A helical minibinder against an ArsR-type helix-turn-helix protein

The starting design was a 93-residue helical minibinder that lay with its first two helices against an HTH arsR-type domain-containing protein from Actinophytocola sp. Its fourth helix reached the target's N-terminal helix. All structures and binding outcomes here were estimated by computation, and none was measured.

Target sequence: MDHDEVAERRFDVSRALDNRVRLAVLCALAAGDVPVADLVERMGGTVPGHLTVLRAAGLVDTGLAGRVRLASLHVVALLRALDAVASVERQPSG

Starting binder sequence: SSRERRKRALWIFVAQVVLALRESGMSEEEFERKVDEIERILRRSKSADEAVREIAKILDDEIIEDVIKILEDYEEVKDFVERLKEILERRRR

Structure prediction before any mutation:
């Protein structure tokens, strides 16, 4: 994969993360893999489309029996940092 | 709102920094240490601008250049990109 393709893929990651439902899906996966059916039951019928976006961005994998998991431990670290952004938002400036 | 736009811009910036660190070839231990420091900076920062400046202080020039390249076409983070360019210029003295 050349450098231009890597840069475009990384930009796609930022766009994939810019959605509250997709973030909720990723947070649900932080504790371990989850069947797609459970995600749909919890979050609704738009989940399969969101999983397609997350999978294309390299953030999730689908394993055996339709179970979804985070693609790597680096995604866990990414989610920790992004959660901390909310801390800045909760301290209104004077 | 302006507050929501600034939050989204910071969110995008932080995501790209973490991804750039992952792709840099550093050890797993160093990656985790850098992300921990980014988390600490974010939790103590009072504004997005402060957060960007403080995060840049713990990044090598190569990482900053990578983040600039990825984000320079993205209007929402233009202020952050300009800040990073200023930091690089000061380091090259």
């Amino acid at each position: 994969m050349d450098h231009d393709e890597v840069a475009e893929r990384r930009f796609d990651v930022s766009r994939a993360l810019d959605n509250r439902v997709r973030l909720a899906v990723l947070c649900a996966l932080a504790a371990g893999d989850v069947p797609v059916a459970d995600l749909v039951e919890r979050m609704g019928g738009t989940v399969p489309g969101h999983l397609t976006v997350l999978r294309a961005a390299g953030l999730v994998d689908t394993g055996l029996a339709g179970r979804v998991r985070l693609a790597s431990l680096h995604v866990v670290a990414l989610l920790r940092a992004l959660d901390a952004v909310a801390s800045v938002e909760r301290q209104p400036s004077g | 709102s302006s507050r929501e736009r600034r939050k989204r811009a910071l969110w995008i910036f932080v995501a790209q920094v973490v991804l750039a660190l992952r792709e840099s070839g550093m050890s797993e231990e160093e990656f985790e240490r850098k992300v921990d420091e980014i988390e600490r900076i974010l939790r103590r920062s009072k504004s997005a601008d402060e957060a960007v400046r403080e995060i840049a202080k713990i990044l090598d020039d190569e990482i900053i250049e990578d983040v600039i390249k990825i984000l320079e076409d993205y209007e929402e983070v233009k202020d952050f990109v300009e800040r990073l360019k200023e930091i690089l210029e000061r380091r090259r003295r």

On the binder's first helix, Leu10, Trp11, Val14, Val18 and Leu19 covered a hydrophobic target surface that included Val13, Leu17, Leu23, Leu78, Leu82 and Val85. On its second, Glu32, Asp36 and Glu39 surrounded the target's Arg80. Each candidate was compared with the best design up to that point, the parent sequence.

The first candidate, p.Gln16Tyr/p.Tyr74Asn, left predicted binding about the same. In the first helix, Tyr16 kept a hydrogen bond to the backbone of target Arg10 and packed on Ser14, where glutamine had hydrogen bonded. In a binder loop, Asn74 gave up the tyrosine's packing on target Phe11. Both changes may have been minor, or they may have cancelled.

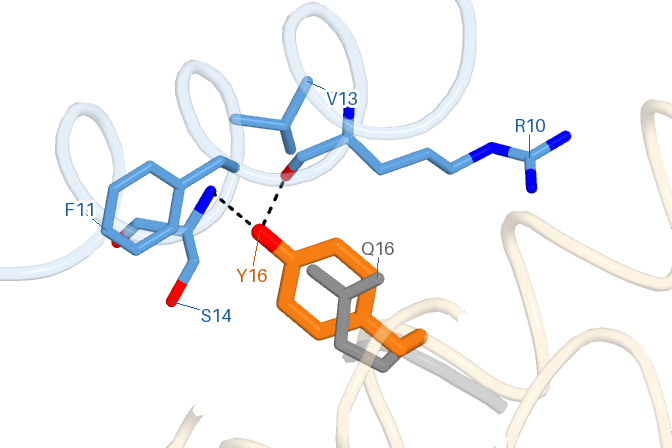
Mutation p.Gln16Tyr beside target Arg10, Phe11, Val13 and Ser14, with the old side chain gray, the new one orange and target residues blue. Here and below, any dashes link polar atoms that lie close in one sampled model; the description keeps to bonds found in a majority of the models.

With p.Ile12Leu/p.Glu39Lys, predicted affinity was essentially unchanged. Position 12, in the first helix, had only grazed the target. In the second helix, Lys39 traded a salt bridge with target Arg80 for packing on Arg80, Ala81 and Ala84, and binder Asp36 and Arg43 lost their salt bridges too. The lysine's long hydrocarbon stem may have compensated.

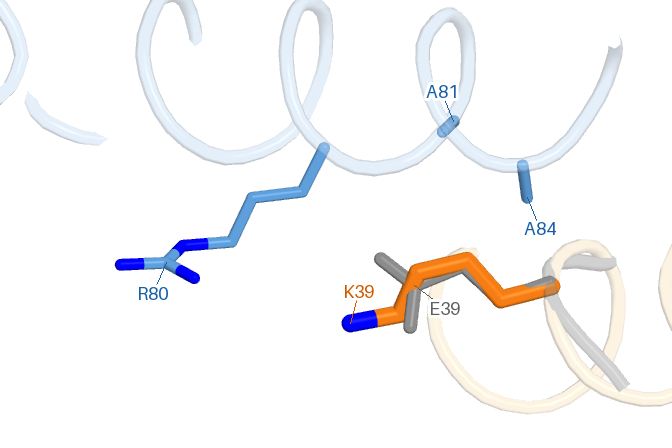
Mutation p.Glu39Lys with target Arg80, Ala81 and Ala84.

Next came p.Asp73Arg, and predicted affinity increased. The aspartate, in the fourth helix, had made no lasting contact, whereas arginine formed a salt bridge with target Glu8 and packed on Phe11. Greater reach and a positive charge plausibly suited this acidic end of the target. The candidate became the parent sequence.

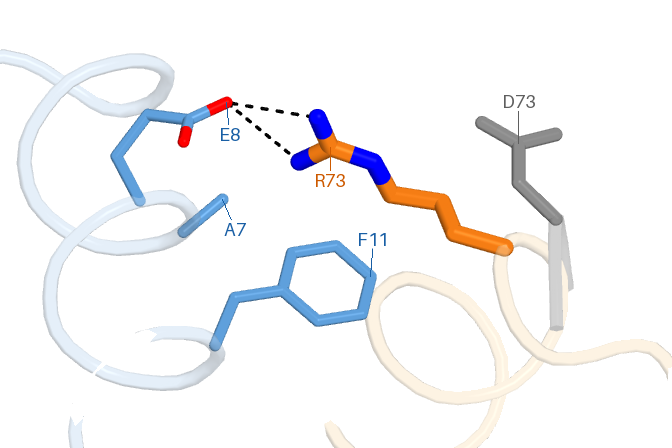
Mutation p.Asp73Arg with target Ala7, Glu8 and Phe11.

For p.Trp11Phe/p.Arg73Asp, predicted binding was weaker. The smaller ring in the first helix still met target Leu23, Leu82 and Val85 but left Leu17 and Asp18, while the restored Asp73 again lacked a partner. Undoing the previous gain could have been enough to explain the decline.

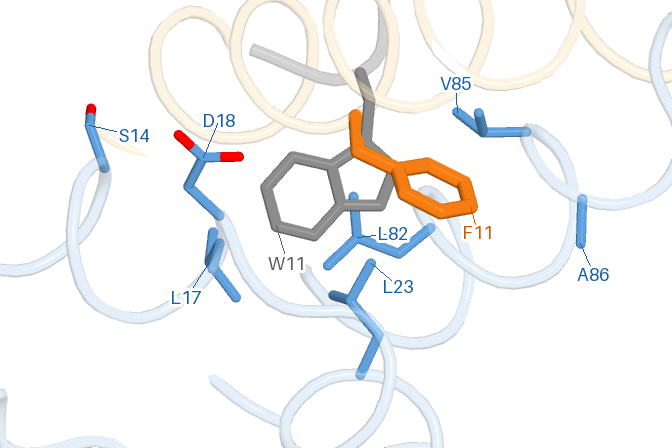
Mutation p.Trp11Phe among target Leu17, Asp18, Leu23, Leu82 and Val85.

The mutation p.Lys69Thr made little difference to predicted affinity. This fourth-helix lysine had only brushed target His3, and threonine made no steady contact. Binder Arg73 also lost its salt bridge to target Glu8, which suggested that this bridge alone did not account for the arginine's benefit.

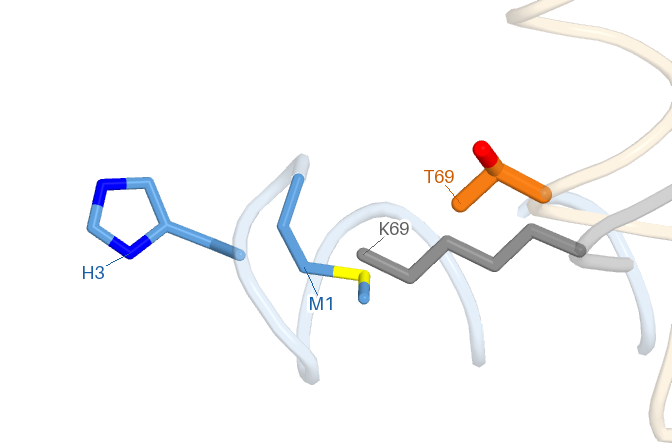
Mutation p.Lys69Thr near target Met1 and His3.

After p.Glu23Asn, predicted binding held about level. Removing this first-helix charge broke a salt bridge with target Arg10, and binder Arg22 lost a hydrogen bond to target His74. Such polar contacts may have been worth little because water competes for them.

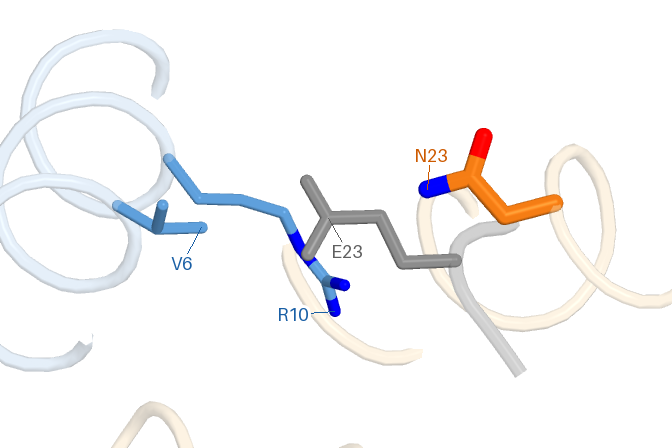
Mutation p.Glu23Asn near target Val6 and Arg10.

The candidate p.Ile70Thr roughly matched its parent in predicted affinity. Isoleucine in the fourth helix had packed on target Ala7 and Arg10, which the smaller, polar threonine scarcely reached. Binder Gln16 lost hydrogen bonds to target Arg10, while binder Glu23 gained a salt bridge with target Arg9, perhaps offsetting the losses.

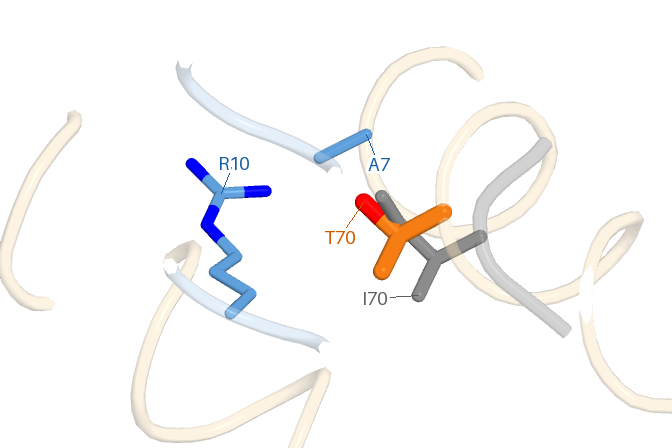
Mutation p.Ile70Thr with target Ala7 and Arg10.

With p.Trp11Phe/p.Ile70Val, predicted affinity increased greatly. The binder's Phe11 sat against target Leu17, Leu23 and Leu82, without the tryptophan's contacts to Asp18 and Val85. Val70 kept target Arg10 and exchanged Ala7 for the target's own Phe11, which binder Ile12 and Leu71 now also touched, although Arg73 no longer did. Slightly smaller hydrophobic side chains may have let the helices settle around that target ring. Neither mutation could be credited separately, and both entered the parent sequence.

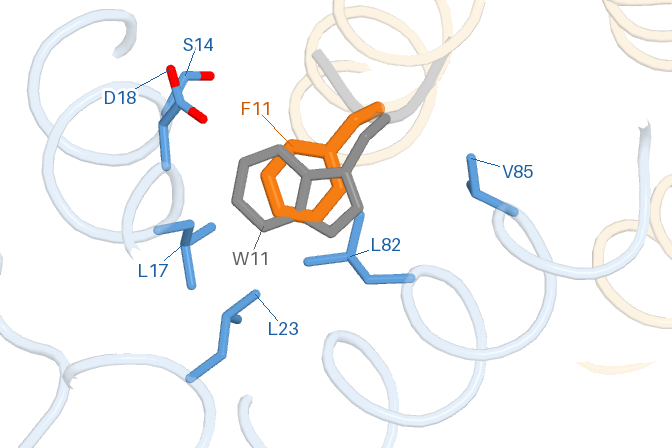
Mutation p.Trp11Phe with target Ser14, Leu17, Asp18, Leu23, Leu82 and Val85.

The pair p.Lys7Leu/p.Leu42Thr made predicted binding much weaker. In the first helix, Lys7 had hydrogen bonded to the backbone of target Ala86 and lain against Glu89; leucine, with no side-chain donor, only packed on Val88. In the second helix, Thr42 kept target Ala84 and Val85 but lost Val88 and a backbone hydrogen bond to Ser87. Binder Ile12 and Val70 also left target Phe11, so several causes were possible.

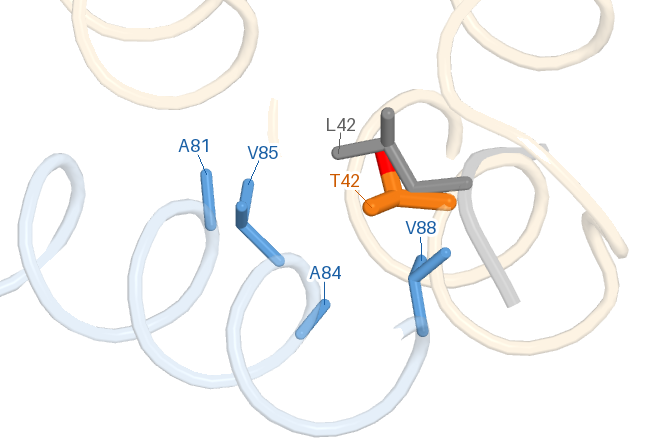
Mutation p.Leu42Thr with target Ala81, Ala84, Val85 and Val88.

For p.Ala20Ser, predicted affinity fell sharply. Either residue at this first-helix position barely reached target Arg10, though nearby binder Gln16 lost hydrogen bonds to that arginine. The contacts did not explain so large a drop. Serine favors helices less than alanine does, which may have contributed.

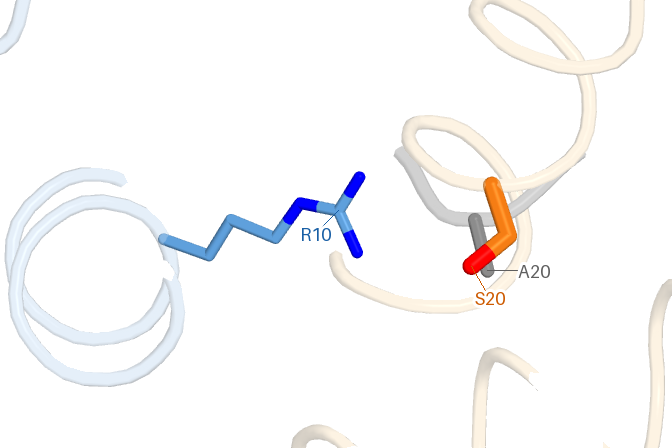
Mutation p.Ala20Ser near target Arg10.

Then came p.Lys46Arg/p.Asp49Glu, for which predicted affinity decreased. Both mutations conserved charge. Position 46, in a loop, only skimmed target Val88 before and after, and position 49, in the third helix, made no steady contact. The interface offered no clear explanation.

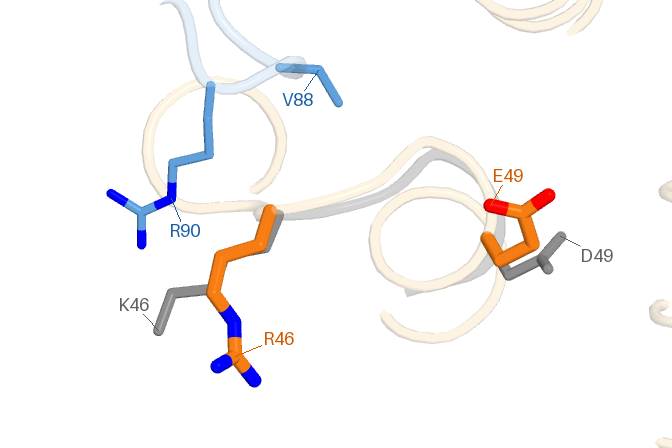
Mutations p.Lys46Arg/p.Asp49Glu with target Val88 and Arg90.

With p.Glu76Phe, predicted binding was far weaker. The new ring, in a binder loop, packed on target Phe11, which glutamate had hardly touched. However, binder Ile12 lost that same partner, and binder Gln16 lost hydrogen bonds to target Arg10. The added bulk may have disturbed a better arrangement.

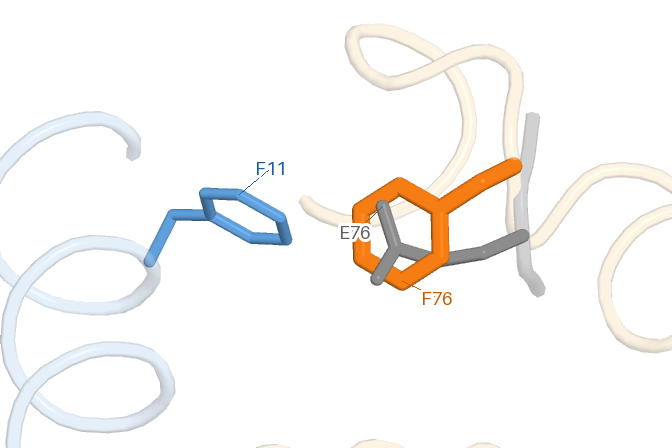
Mutation p.Glu76Phe beside target Phe11.

The candidate p.Gln16Leu/p.Leu42Thr gave stronger predicted binding. Leu16 replaced the glutamine's hydrogen bonds with nonpolar packing on target Arg10 and Ser14, and Thr42 again kept target Ala84 and Val85 while losing Ser87 and Val88. Binder Glu28 gained a hydrogen bond to target His74, and binder Ala48 a backbone one to target Glu89, although Ile12 and Leu71 left the target's Phe11. Both mutations were carried forward, with the credit undivided. Since Thr42 was acceptable here, p.Lys7Leu became the likelier cause of the earlier loss.

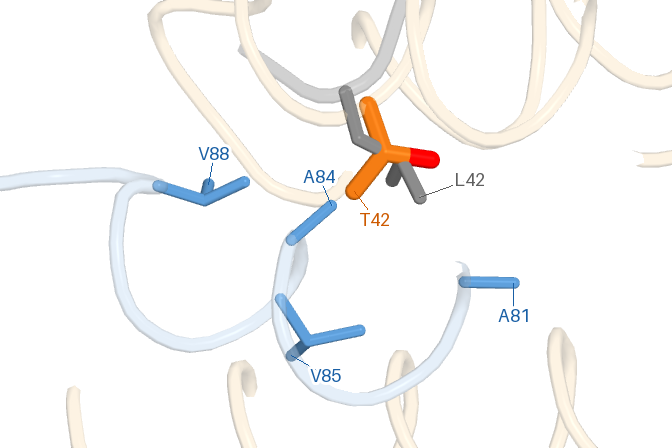
Mutation p.Leu42Thr beside target Ala81, Ala84, Val85 and Val88.

After p.Leu19Ala, predicted affinity decreased steeply. Leucine in the first helix had packed on target Val13, and with alanine the binder could not be placed on the target with confidence. The new contacts were therefore unknown, but a lone methyl group probably could not fill the leucine's space.

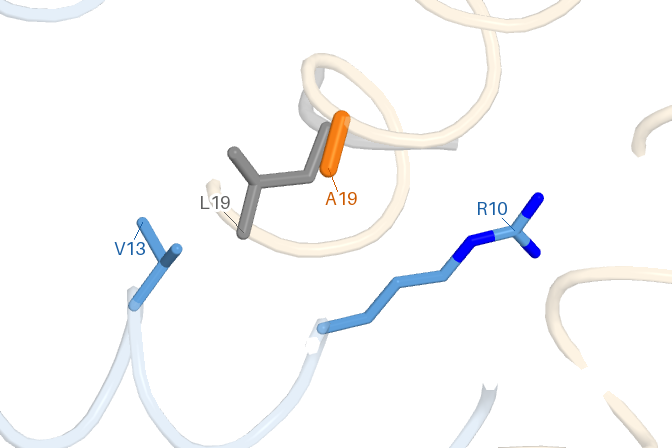
Mutation p.Leu19Ala with target Arg10 and Val13.

For p.Glu32Asp/p.Arg43Lys, predicted binding scarcely moved. Both second-helix side chains became shorter and lost salt bridges, position 32 with target Arg80 and position 43 with Asp83, while Lys43 still packed on Ala84. These bridges seemed dispensable.

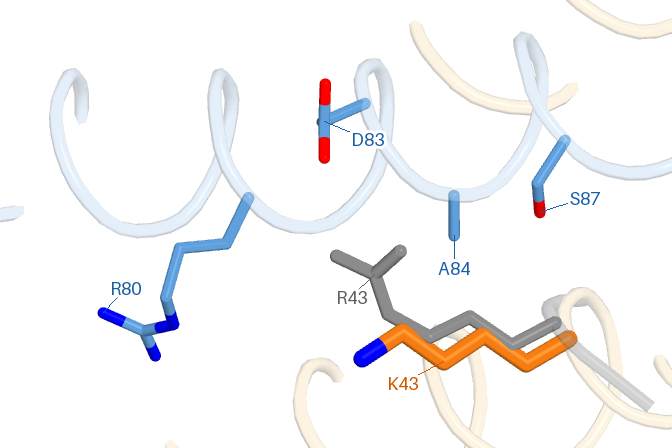
Mutation p.Arg43Lys with target Arg80, Asp83, Ala84 and Ser87.

The mutation p.Glu32Trp kept predicted affinity near that of the parent sequence. Tryptophan gave up the salt bridge with target Arg80 and packed on Leu73 and Ala77 instead. The site apparently had room for a large ring but gained nothing overall from it.

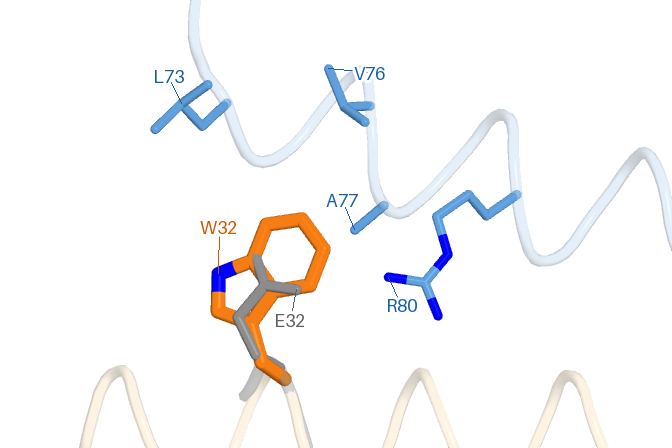
Mutation p.Glu32Trp with target Leu73, Val76, Ala77 and Arg80.

With p.Arg43Phe, predicted binding stayed much as before. Phe43 left target Asp83 and Ala84, packing on Ser87 and forming a backbone hydrogen bond with it. Like the lysine, it suggested that this position did not need its salt bridge.

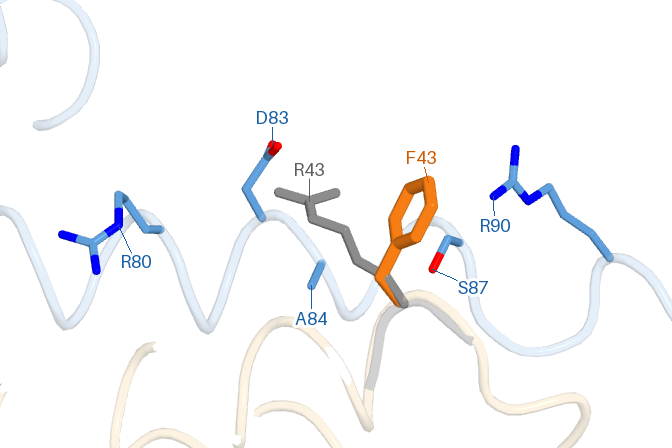
Mutation p.Arg43Phe with target Arg80, Asp83, Ala84 and Ser87.

The best design overall carried p.Trp11Phe/p.Gln16Leu/p.Leu42Thr/p.Ile70Val/p.Asp73Arg. Its predicted binding was far stronger than that of the starting design, and its interface was modelled with confidence.

Final binder sequence: SSRERRKRALFIFVALVVLALRESGMSEEEFERKVDEIERITRRSKSADEAVREIAKILDDEIIEDVIKVLERYEEVKDFVERLKEILERRRR

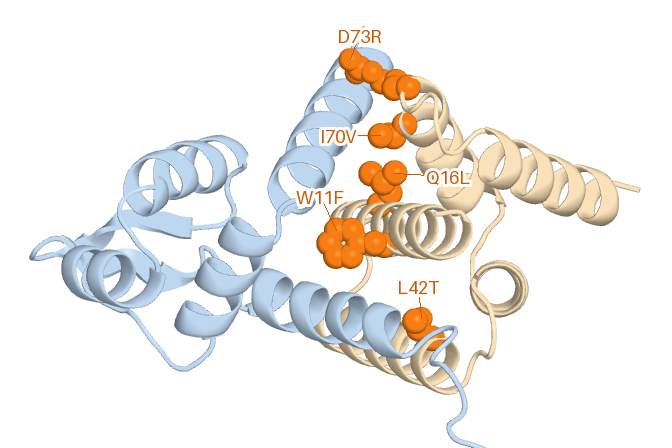
The final complex, with the target pale blue, the binder pale orange and the side chains that differ from the start shown as orange spheres.

For this target, the predictions favored a hydrophobic face on the binder's first helix, with Leu19 against target Val13 and Phe11 against target Leu17, Leu23 and Leu82. Binder Leu10, Val14 and Val18 completed that face, though they were never varied. At the target's N-terminal helix, the predictions favored a long, positive side chain at binder position 73 and compact nonpolar ones at 16 and 70. The evidence for Phe11 with Val70, and for Leu16 with Thr42, came only from those pairs. The binder's salt bridges to target Arg80 and Asp83 proved largely replaceable in the models.

The predictions argued against shrinking binder Leu19 to alanine, putting serine at 20 or adding an aromatic ring at 76. Less certainly, they favored keeping Lys7 as a donor to the target's backbone and leaving the binder's Lys46 and Asp49 unchanged.